The target is Coenzyme Q-binding protein COQ10 START domain-containing protein.

Target sequence, possibly a single domain of the protein: MRHVELDALIPAEQAETVLHAVRRWERYPDLAPHVNATTVHSSYPDPNPSSSWELHFRSGLLRWTEDDTVLPESGEIRFEQSDGDFDSFTGTWTFRQSGQDVAVRFDADFDFGIPSLEGILDPIAERVIKETVAWALTGLYPAVRIQGGIELTEPAAVGA

Starting nanobody, numbered sequentially along the chain: QVQLQESGGGLVQAGGSLRLSCAASGTTYIINTMGWYRQAPGKERELVAGIRASGRTKYADSVKSRFTISRDNAKNTVYLQMNSLKPEDTAVYYCAARLLLFSGIDYWGQGTQVTVSS

Folding the sequences together gives this model.
Amino acid sequence: MRHVELDALIPAEQAETVLHAVRRWERYPDLAPHVNATTVHSSYPDPNPSSSWELHFRSGLLRWTEDDTVLPESGEIRFEQSDGDFDSFTGTWTFRQSGQDVAVRFDADFDFGIPSLEGILDPIAERVIKETVAWALTGLYPAVRIQGGIELTEPAAVGA
Amino acid sequence: QVQLQESGGGLVQAGGSLRLSCAASGTTYIINTMGWYRQAPGKERELVAGIRASGRTKYADSVKSRFTISRDNAKNTVYLQMNSLKPEDTAVYYCAARLLLFSGIDYWGQGTQVTVSS
């Protein structure tokens, strides 16, 4: 099992507004170069929000479908893979008002379920997921400050 | 390129048992998920059972207590033990495989007929 985390600060915004901007999963192919495609099956406030994802990953695609729990009053989006390439993938977005700014935390765990590949796949997947979150936040809010600073590079061409 | 070869289908009386096998060949990629789907005449293909490389399983509700899926990773082979067979289990059973991180392509076998007589 591998852990991914990212903390960011979005100046001059409201936490609930940022939460609703982040949950527009259909925008992610345009926001993040790693995202090949998304398909939104159901959106909040519908009872079972769900989406399918394809990320560019090594020479192929990393694919999953997730179920979301959207809790705007608590500033939280939880997700869990219902089907896909991971053995398990779960995570939480947290949005907290900090004065005039919004503190955003992404926190997730994944497992491919193939121990012989952990040393190879896990570090790459951790990086791809973290960069996808960073790209999305930067595209939504260009003034975002990501804790620790992250160098965002465009992925190499798939299959090149 | 991936080839899936089913075996073990046939005619059986209700209450009987069959064991299906599916061997995968022709790839060096990791087969992430293998499983069985079935299609009866005039119906859509439906999932019967799936198993991951980790051994994690999933079953259709209609078969959950009667069928058991298992996997031999060294042989890239999946098995479906079907017990307490009913006439409504009559269908063509298809083996399916999904390669880890391969470009969205699922692979299918040619199917094997299972017929359960009353």
């Amino acid at each position: 099992m591998r852990h991914v985390e990212l903390d960011a600060l979005i100046p001059a915004e409201q936490a609930e507004t940022v939460l609703h901007a982040v949950r527009r999963w259909e925008r992610y192919p345009d926001l993040a170069p790693h995202v090949n495609a998304t398909t939104v099956h159901s959106s909040y406030p519908d009872p079972n929000p769900s989406s399918s994802w394809e990320l560019h990953f090594r020479s192929g695609l990393l694919r999953w479908t997730e179920d979301d729990t959207v809790l705007p009053e608590s500033g939280e989006i939880r997700f869990e893979q219902s089907d896909g390439d991971f053995d398990s993938f779960t995570g939480t977005w947290t949005f907290r008002q900090s004065g005039q700014d919004v503190a955003v935390r992404f926190d997730a765990d994944f497992d491919f379920g193939i121990p012989s590949l952990e040393g190879i796949l896990d570090p790459i997947a951790e990086r791809v997921i973290k960069e996808t979150v960073a790209w999305a936040l930067t595209g939504l809010y260009p003034a975002v400050r990501i804790q620790g600073g992250i160098e965002l590079t465009e992925p190499a061409a798939v299959g090149a | 390129q991936v080839q899936l070869q089913e075996s073990g289908g046939g005619l059986v009386q209700a209450g009987g048992s069959l064991r299906l096998s599916c061997a995968a060949s022709g790839t060096t990629y990791i087969i992430n998920t293998m499983g069985w789907y079935r299609q009866a005449p005039g119906k859509e293909r439906e999932l019967v059972a799936g198993i991951r490389a980790s051994g994690r399983t999933k079953y259709a509700d209609s078969v959950k207590s009667r069928f058991t899926i298992s996997r031999d990773n060294a042989k890239n082979t999946v098995y479906l033990q079907m017990n307490s067979l009913k006439p409504e289990d009559t269908a063509v059973y298809y083996c399916a495989a999904r390669l880890l991180l391969f470009s969205g392509i699922d692979y299918w076998g040619q199917g094997t007929q299972v017929t359960v007589s009353s």

All structures and binding outcomes here were computed, and none was measured.

The first mutant carried S54P, in CDR2 of the nanobody, and it scored far below the starting design. The serine had formed a hydrogen bond with target D87 and rested against target G113. With proline in its place, no binding mode could be predicted reliably. Proline has neither a hydroxyl nor a backbone NH to donate a hydrogen bond, and its ring restricts the shape of a loop, so either the lost bond or a distorted CDR2 could have been responsible. The starting design remained the template, the best design so far and the one on which each new mutation was made.

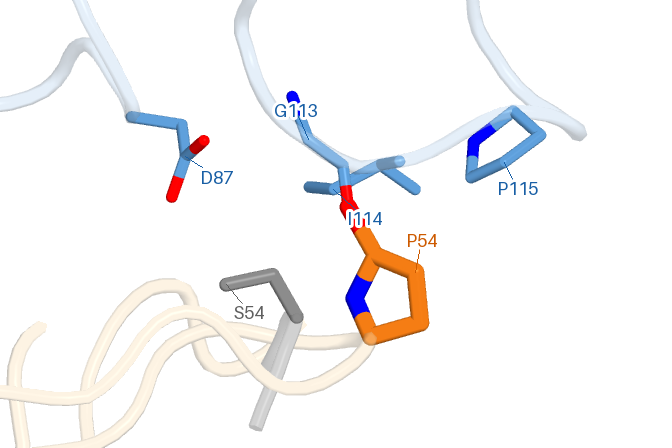
S54P is shown with target D87, G113, I114 and P115, with the old side chain in gray, the new one in orange and the target residues in blue. In every panel, a dashed line is a polar contact in that particular model; the text counts only contacts that most of the models share.

A53I, at the neighboring CDR2 position, ranked higher than the template. Alanine had already been in contact with I114, in a loop of the target, and isoleucine kept the same partner. The larger side chain probably covered more of that nonpolar residue, and burying nonpolar surface away from water generally favors association. In CDR3, the nanobody's L101 also gained a contact with target D85, which may have contributed. A53I was carried forward in the new template.

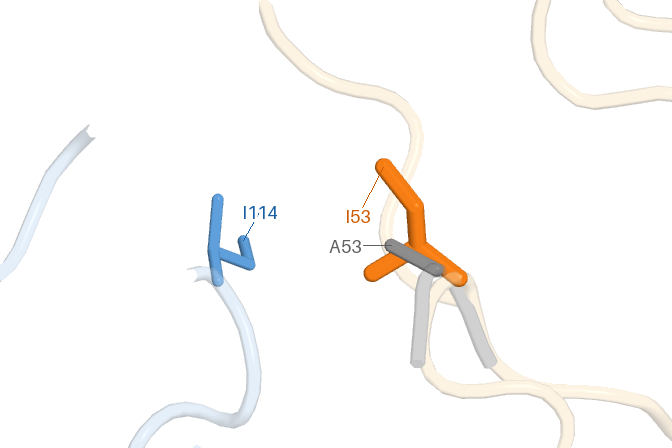
A53I is shown with target I114.

Next came L100I in CDR3, and this mutant scored below the template. The leucine had only grazed target D85, F112, I114, L117 and L121, a largely hydrophobic group, whereas the isoleucine settled against I114. The firmer contact does not explain the lower rank. The two residues have the same size and similar hydrophobicity, but isoleucine branches closer to the backbone, so its shape may have suited the loop or the surrounding space less well. Leucine was retained.

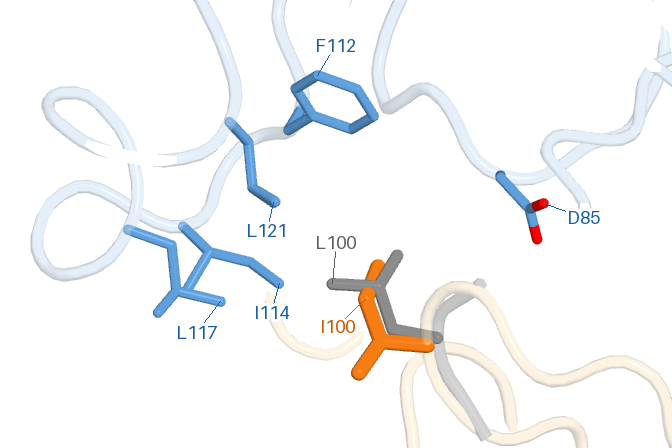
L100I is shown with target D85, F112, I114, L117 and L121.

With L101R, also in CDR3, the design ranked far lower than the template. L101 had been well embedded in the interface, with its side chain against target F57, L62, D85 and L121. Its main chain had formed a hydrogen bond with the backbone of target L61 and another with target D85. The arginine mutant could not be placed on the target with any certainty. Although an aspartate lay nearby, most of the leucine's neighbors were nonpolar, and the likely problem was the cost of putting a long, charged side chain among them. The mutation was discarded.

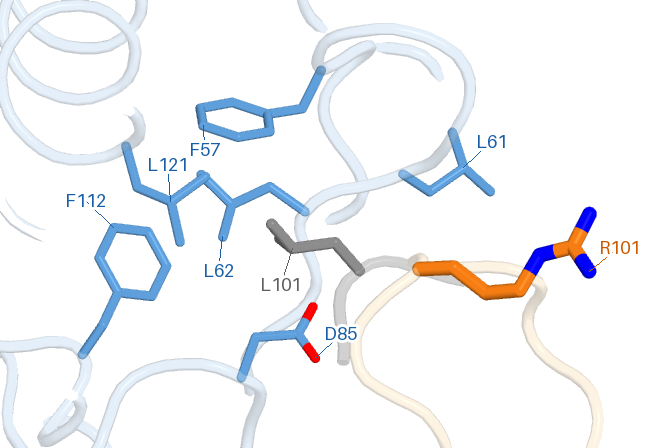
L101R is laid onto the template's pose, with target F57, L61, L62, D85, F112 and L121.

L100P put the nanobody far below the template. The light contacts of leucine with target D85, F112, I114, L117 and L121 gave way to a model with no dependable binding orientation. Proline reaches less far than leucine and constrains the backbone, so it may have both left a gap and displaced the adjacent L101 of the nanobody. A residue with only glancing contacts can still matter to the loop that carries it. The template was unchanged.

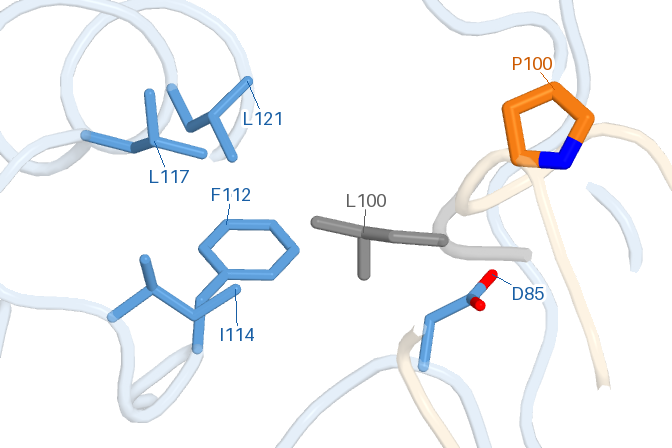
L100P is overlaid on the template's pose beside target D85, F112, I114, L117 and L121.

The CDR2 mutation S54F also scored far below the template. Serine had supplied a hydrogen bond to target D87, and once phenylalanine replaced it the predicted arrangement of the two proteins became uncertain. A phenyl ring cannot make that bond and needs much more room. Phenylalanine and proline differ greatly in their effects on a backbone, but both lack the hydroxyl, which suggested that a small hydrogen-bonding side chain was important here. Serine stayed in place.

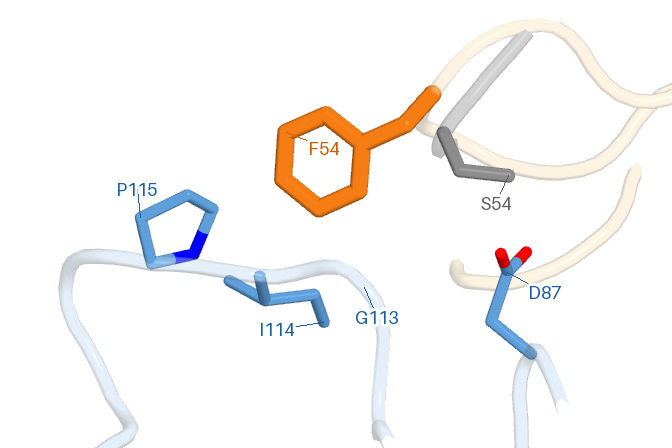
S54F is superimposed on the template's pose, with target D87, G113, I114 and P115.

When L100K was introduced in CDR3, the mutant ranked far lower than the template. Leucine had lain loosely among target F112, I114, L117 and L121, with D85 also within reach, and the lysine version yielded no trustworthy model of the complex. In principle lysine could pair with that aspartate, but its charged tip would also have to sit near the hydrophobic residues. As with L101R, a mostly nonpolar site appeared to tolerate charge poorly. L100K was not kept.

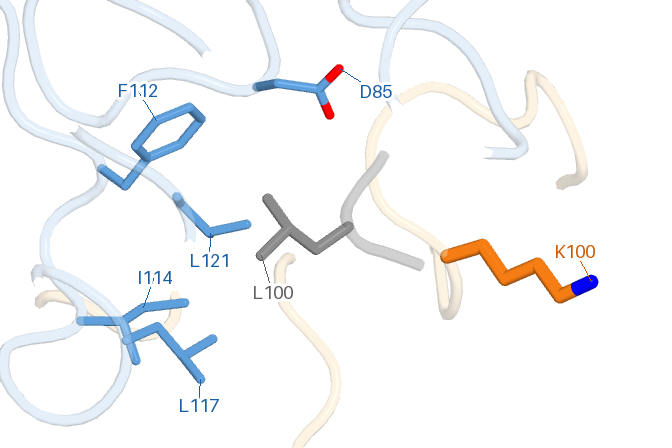
L100K is placed on the template's pose among target D85, F112, I114, L117 and L121.

D106T, toward the end of CDR3, scored far above the template. Neither the aspartate nor the threonine made a consistent contact with the target, so direct contacts do not account for the gain. The differences appeared elsewhere in the loop, where the nanobody's F102 came to rest against target S59 and G60, while L101 lost its close fit against target D85 and L121. The mutation may have altered the preferred shape of CDR3. Removing a negative charge might also have eased the approach to a surface bearing target D83, D85 and D87, though both explanations remain inferences. The template now carried both A53I and D106T.

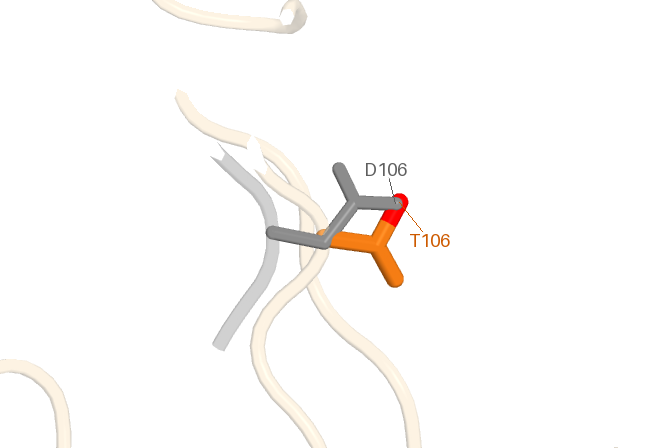
D106T is shown with no target residue close enough to be drawn.

In CDR1, N32H ranked far lower than this new template. Asparagine had formed a hydrogen bond with the backbone of target D85, and histidine preserved that bond while also pressing against D85. Around it, however, the polar network changed. The nanobody's R52 lost its hydrogen bond to the D85 backbone and traded its salt bridge with target D87 for one with target D83, and the nanobody's R98 lost its own salt bridge to D83. The bulkier ring seems to have disturbed neighboring interactions that were worth more than the contact it added. Asparagine was retained.

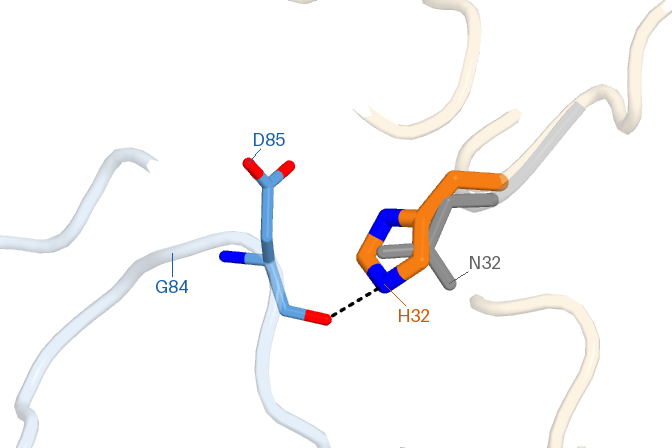
N32H is shown with target G84 and D85.

The mutant bearing L100N scored far below the template. In this template the leucine sat firmly against target D85 and F112, whereas with asparagine the prediction did not settle on a credible complex. Asparagine is not much smaller than leucine and branches at the same point, but its amide is polar and a poor partner for a phenyl ring. Taken with the isoleucine, proline and lysine mutants, this suggested that the position needed both the hydrophobicity and the particular shape of leucine. The template stood.

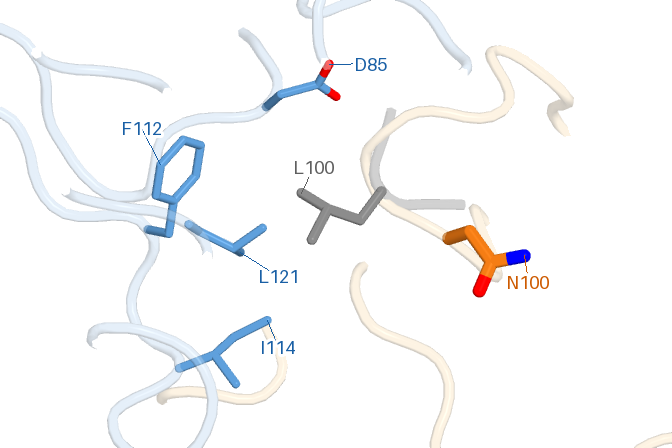
L100N is shown with target D85, F112, I114 and L121.

S103Y, further along CDR3, left the design ranked far lower than the template. Serine had only brushed target R63 and D85. Tyrosine made a hydrogen bond with target D83 and lay across D83, G84 and D85, but the nanobody's F102 lost its contacts with target S59 and G60. Accommodating the large ring may have pulled F102 away from its partners, and covering acidic residues may have cost them favorable contact with water. The added contacts did not make a better predicted binder, and the mutation was dropped.

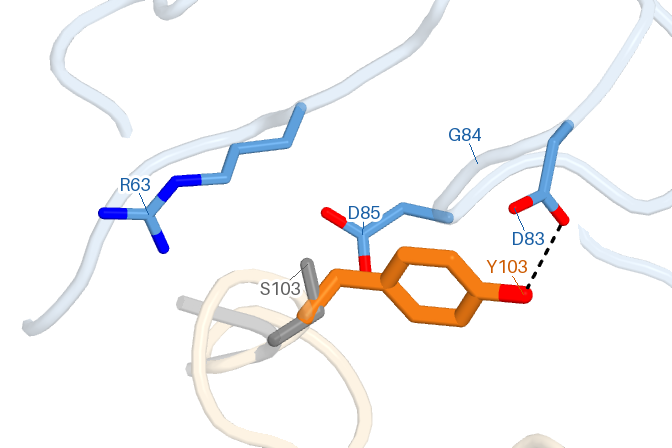
S103Y is shown with target R63, D83, G84 and D85.

For S54I in CDR2, the result was a score far below the template's. Serine had touched target G113 and formed a hydrogen bond with target D87. Isoleucine still touched both residues but could not make the bond, leaving a nonpolar group against the aspartate. A new hydrogen bond between the nanobody's S103 and target D85 evidently did not compensate. Proline, phenylalanine and isoleucine all removed the hydroxyl and added bulk, so these mutants could not separate the two effects. Serine was kept.

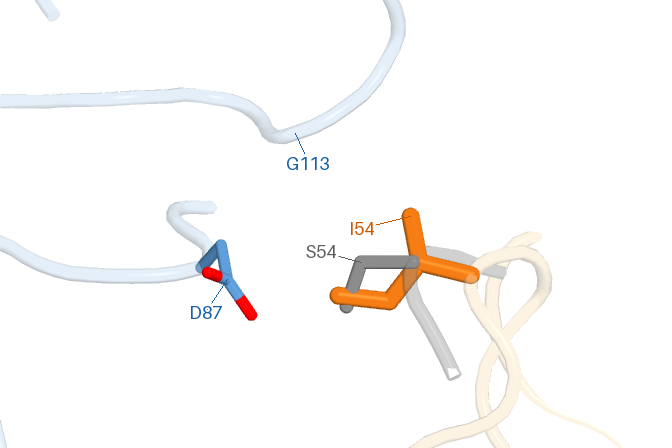
S54I is shown with target D87 and G113.

R52V, another CDR2 mutation, ranked far lower than the template. The arginine had formed hydrogen bonds with the backbone of target G84, D85 and F86, together with a salt bridge to target D87. Its guanidinium group suited this stretch because it can donate several hydrogen bonds at once while offsetting a negative charge. Valine is short and nonpolar and can do neither, which probably explains why the mutant had no well-defined position on the target. The template kept its arginine.

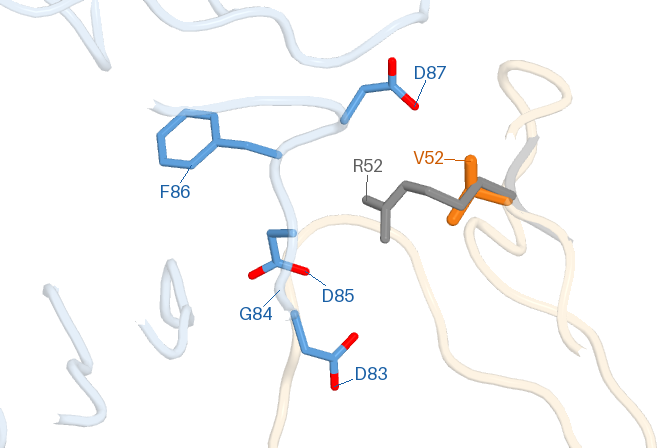
R52V is laid over the template's pose, with target D83, G84, D85, F86 and D87.

The conservative CDR3 mutation S103T scored below the template. Threonine made the same faint contacts with target R63 and D85 as serine had, but the nanobody's F102 lost its contact with target S59. Both replacements at position 103 were larger than serine, and both loosened F102, with the smaller replacement costing less. This pattern suggested that a compact residue here helped the loop present its phenylalanine. S103T was set aside.

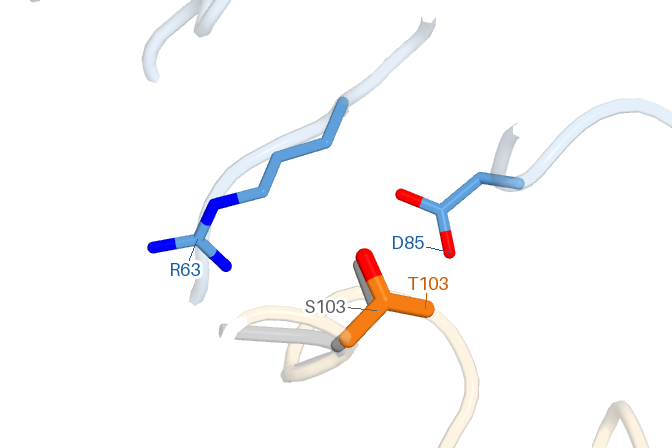
S103T is shown with target R63 and D85.

R52D in CDR2 ranked far lower than the template. The arginine's hydrogen bonds to the backbone of target G84, D85 and F86 and its salt bridge to D87 had no clear replacement, since the mutant could not be positioned reliably. Aspartate brings a negative charge toward an already acidic patch and would be expected to repel it. Neutral valine had also scored far below the template, however, so losing the reach, hydrogen bonds and positive charge of arginine was probably enough. The mutation was not adopted.

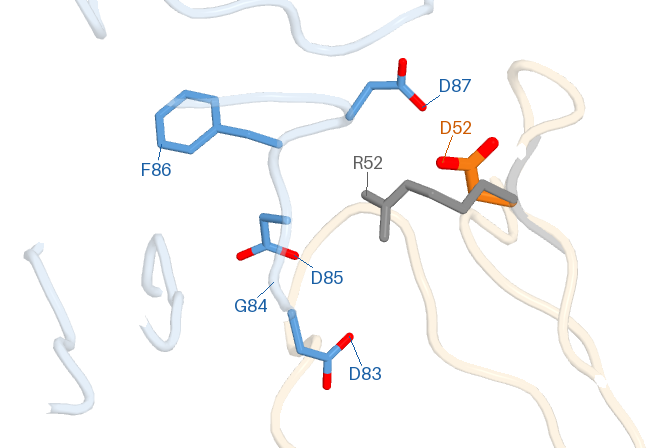
R52D is superimposed on the template's pose beside target D83, G84, D85, F86 and D87.

The best design overall carried A53I and D106T. It scored far above the starting nanobody, and its interface was predicted with confidence.

Final sequence: QVQLQESGGGLVQAGGSLRLSCAASGTTYIINTMGWYRQAPGKERELVAGIRISGRTKYADSVKSRFTISRDNAKNTVYLQMNSLKPEDTAVYYCAARLLLFSGITYWGQGTQVTVSS

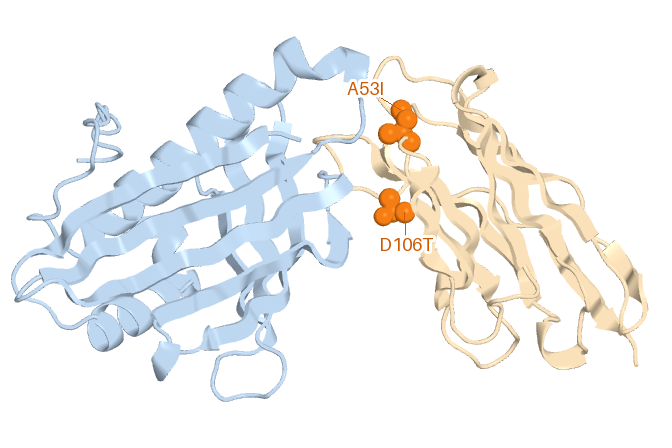
The whole final complex is shown with the target in pale blue, the nanobody in pale orange and the side chains that differ from the start as orange spheres.

Against this target, the predictions favored positive charges and hydrogen-bond donors facing the acidic stretch from D83 to D87. On the nanobody, this meant the long, charged R52 reaching both the target backbone and D87, the small hydroxyl-bearing S54 at D87, and the compact amide of N32 at the backbone of D85. Salt bridges from R56 to target D87 and from K58 and R98 to target D83 completed the modelled network, although those positions were not mutated.

Beside this polar patch, the predictions favored well-fitted hydrophobic side chains: the nanobody's I53 against target I114, L100 against target F112, and L101 against target F57 and L62. The untested I30 lay against target I114 and L117, and the untested F102 against target S59 and G60. A small serine was preferred at nanobody position 103, and threonine was preferred to aspartate at 106, despite making no lasting contact. The changes predicted to be best avoided were replacing R52, enlarging residues 32, 54 or 103, putting proline at 54 or 100, and bringing charged or polar side chains into the hydrophobic sites held by L100 and L101.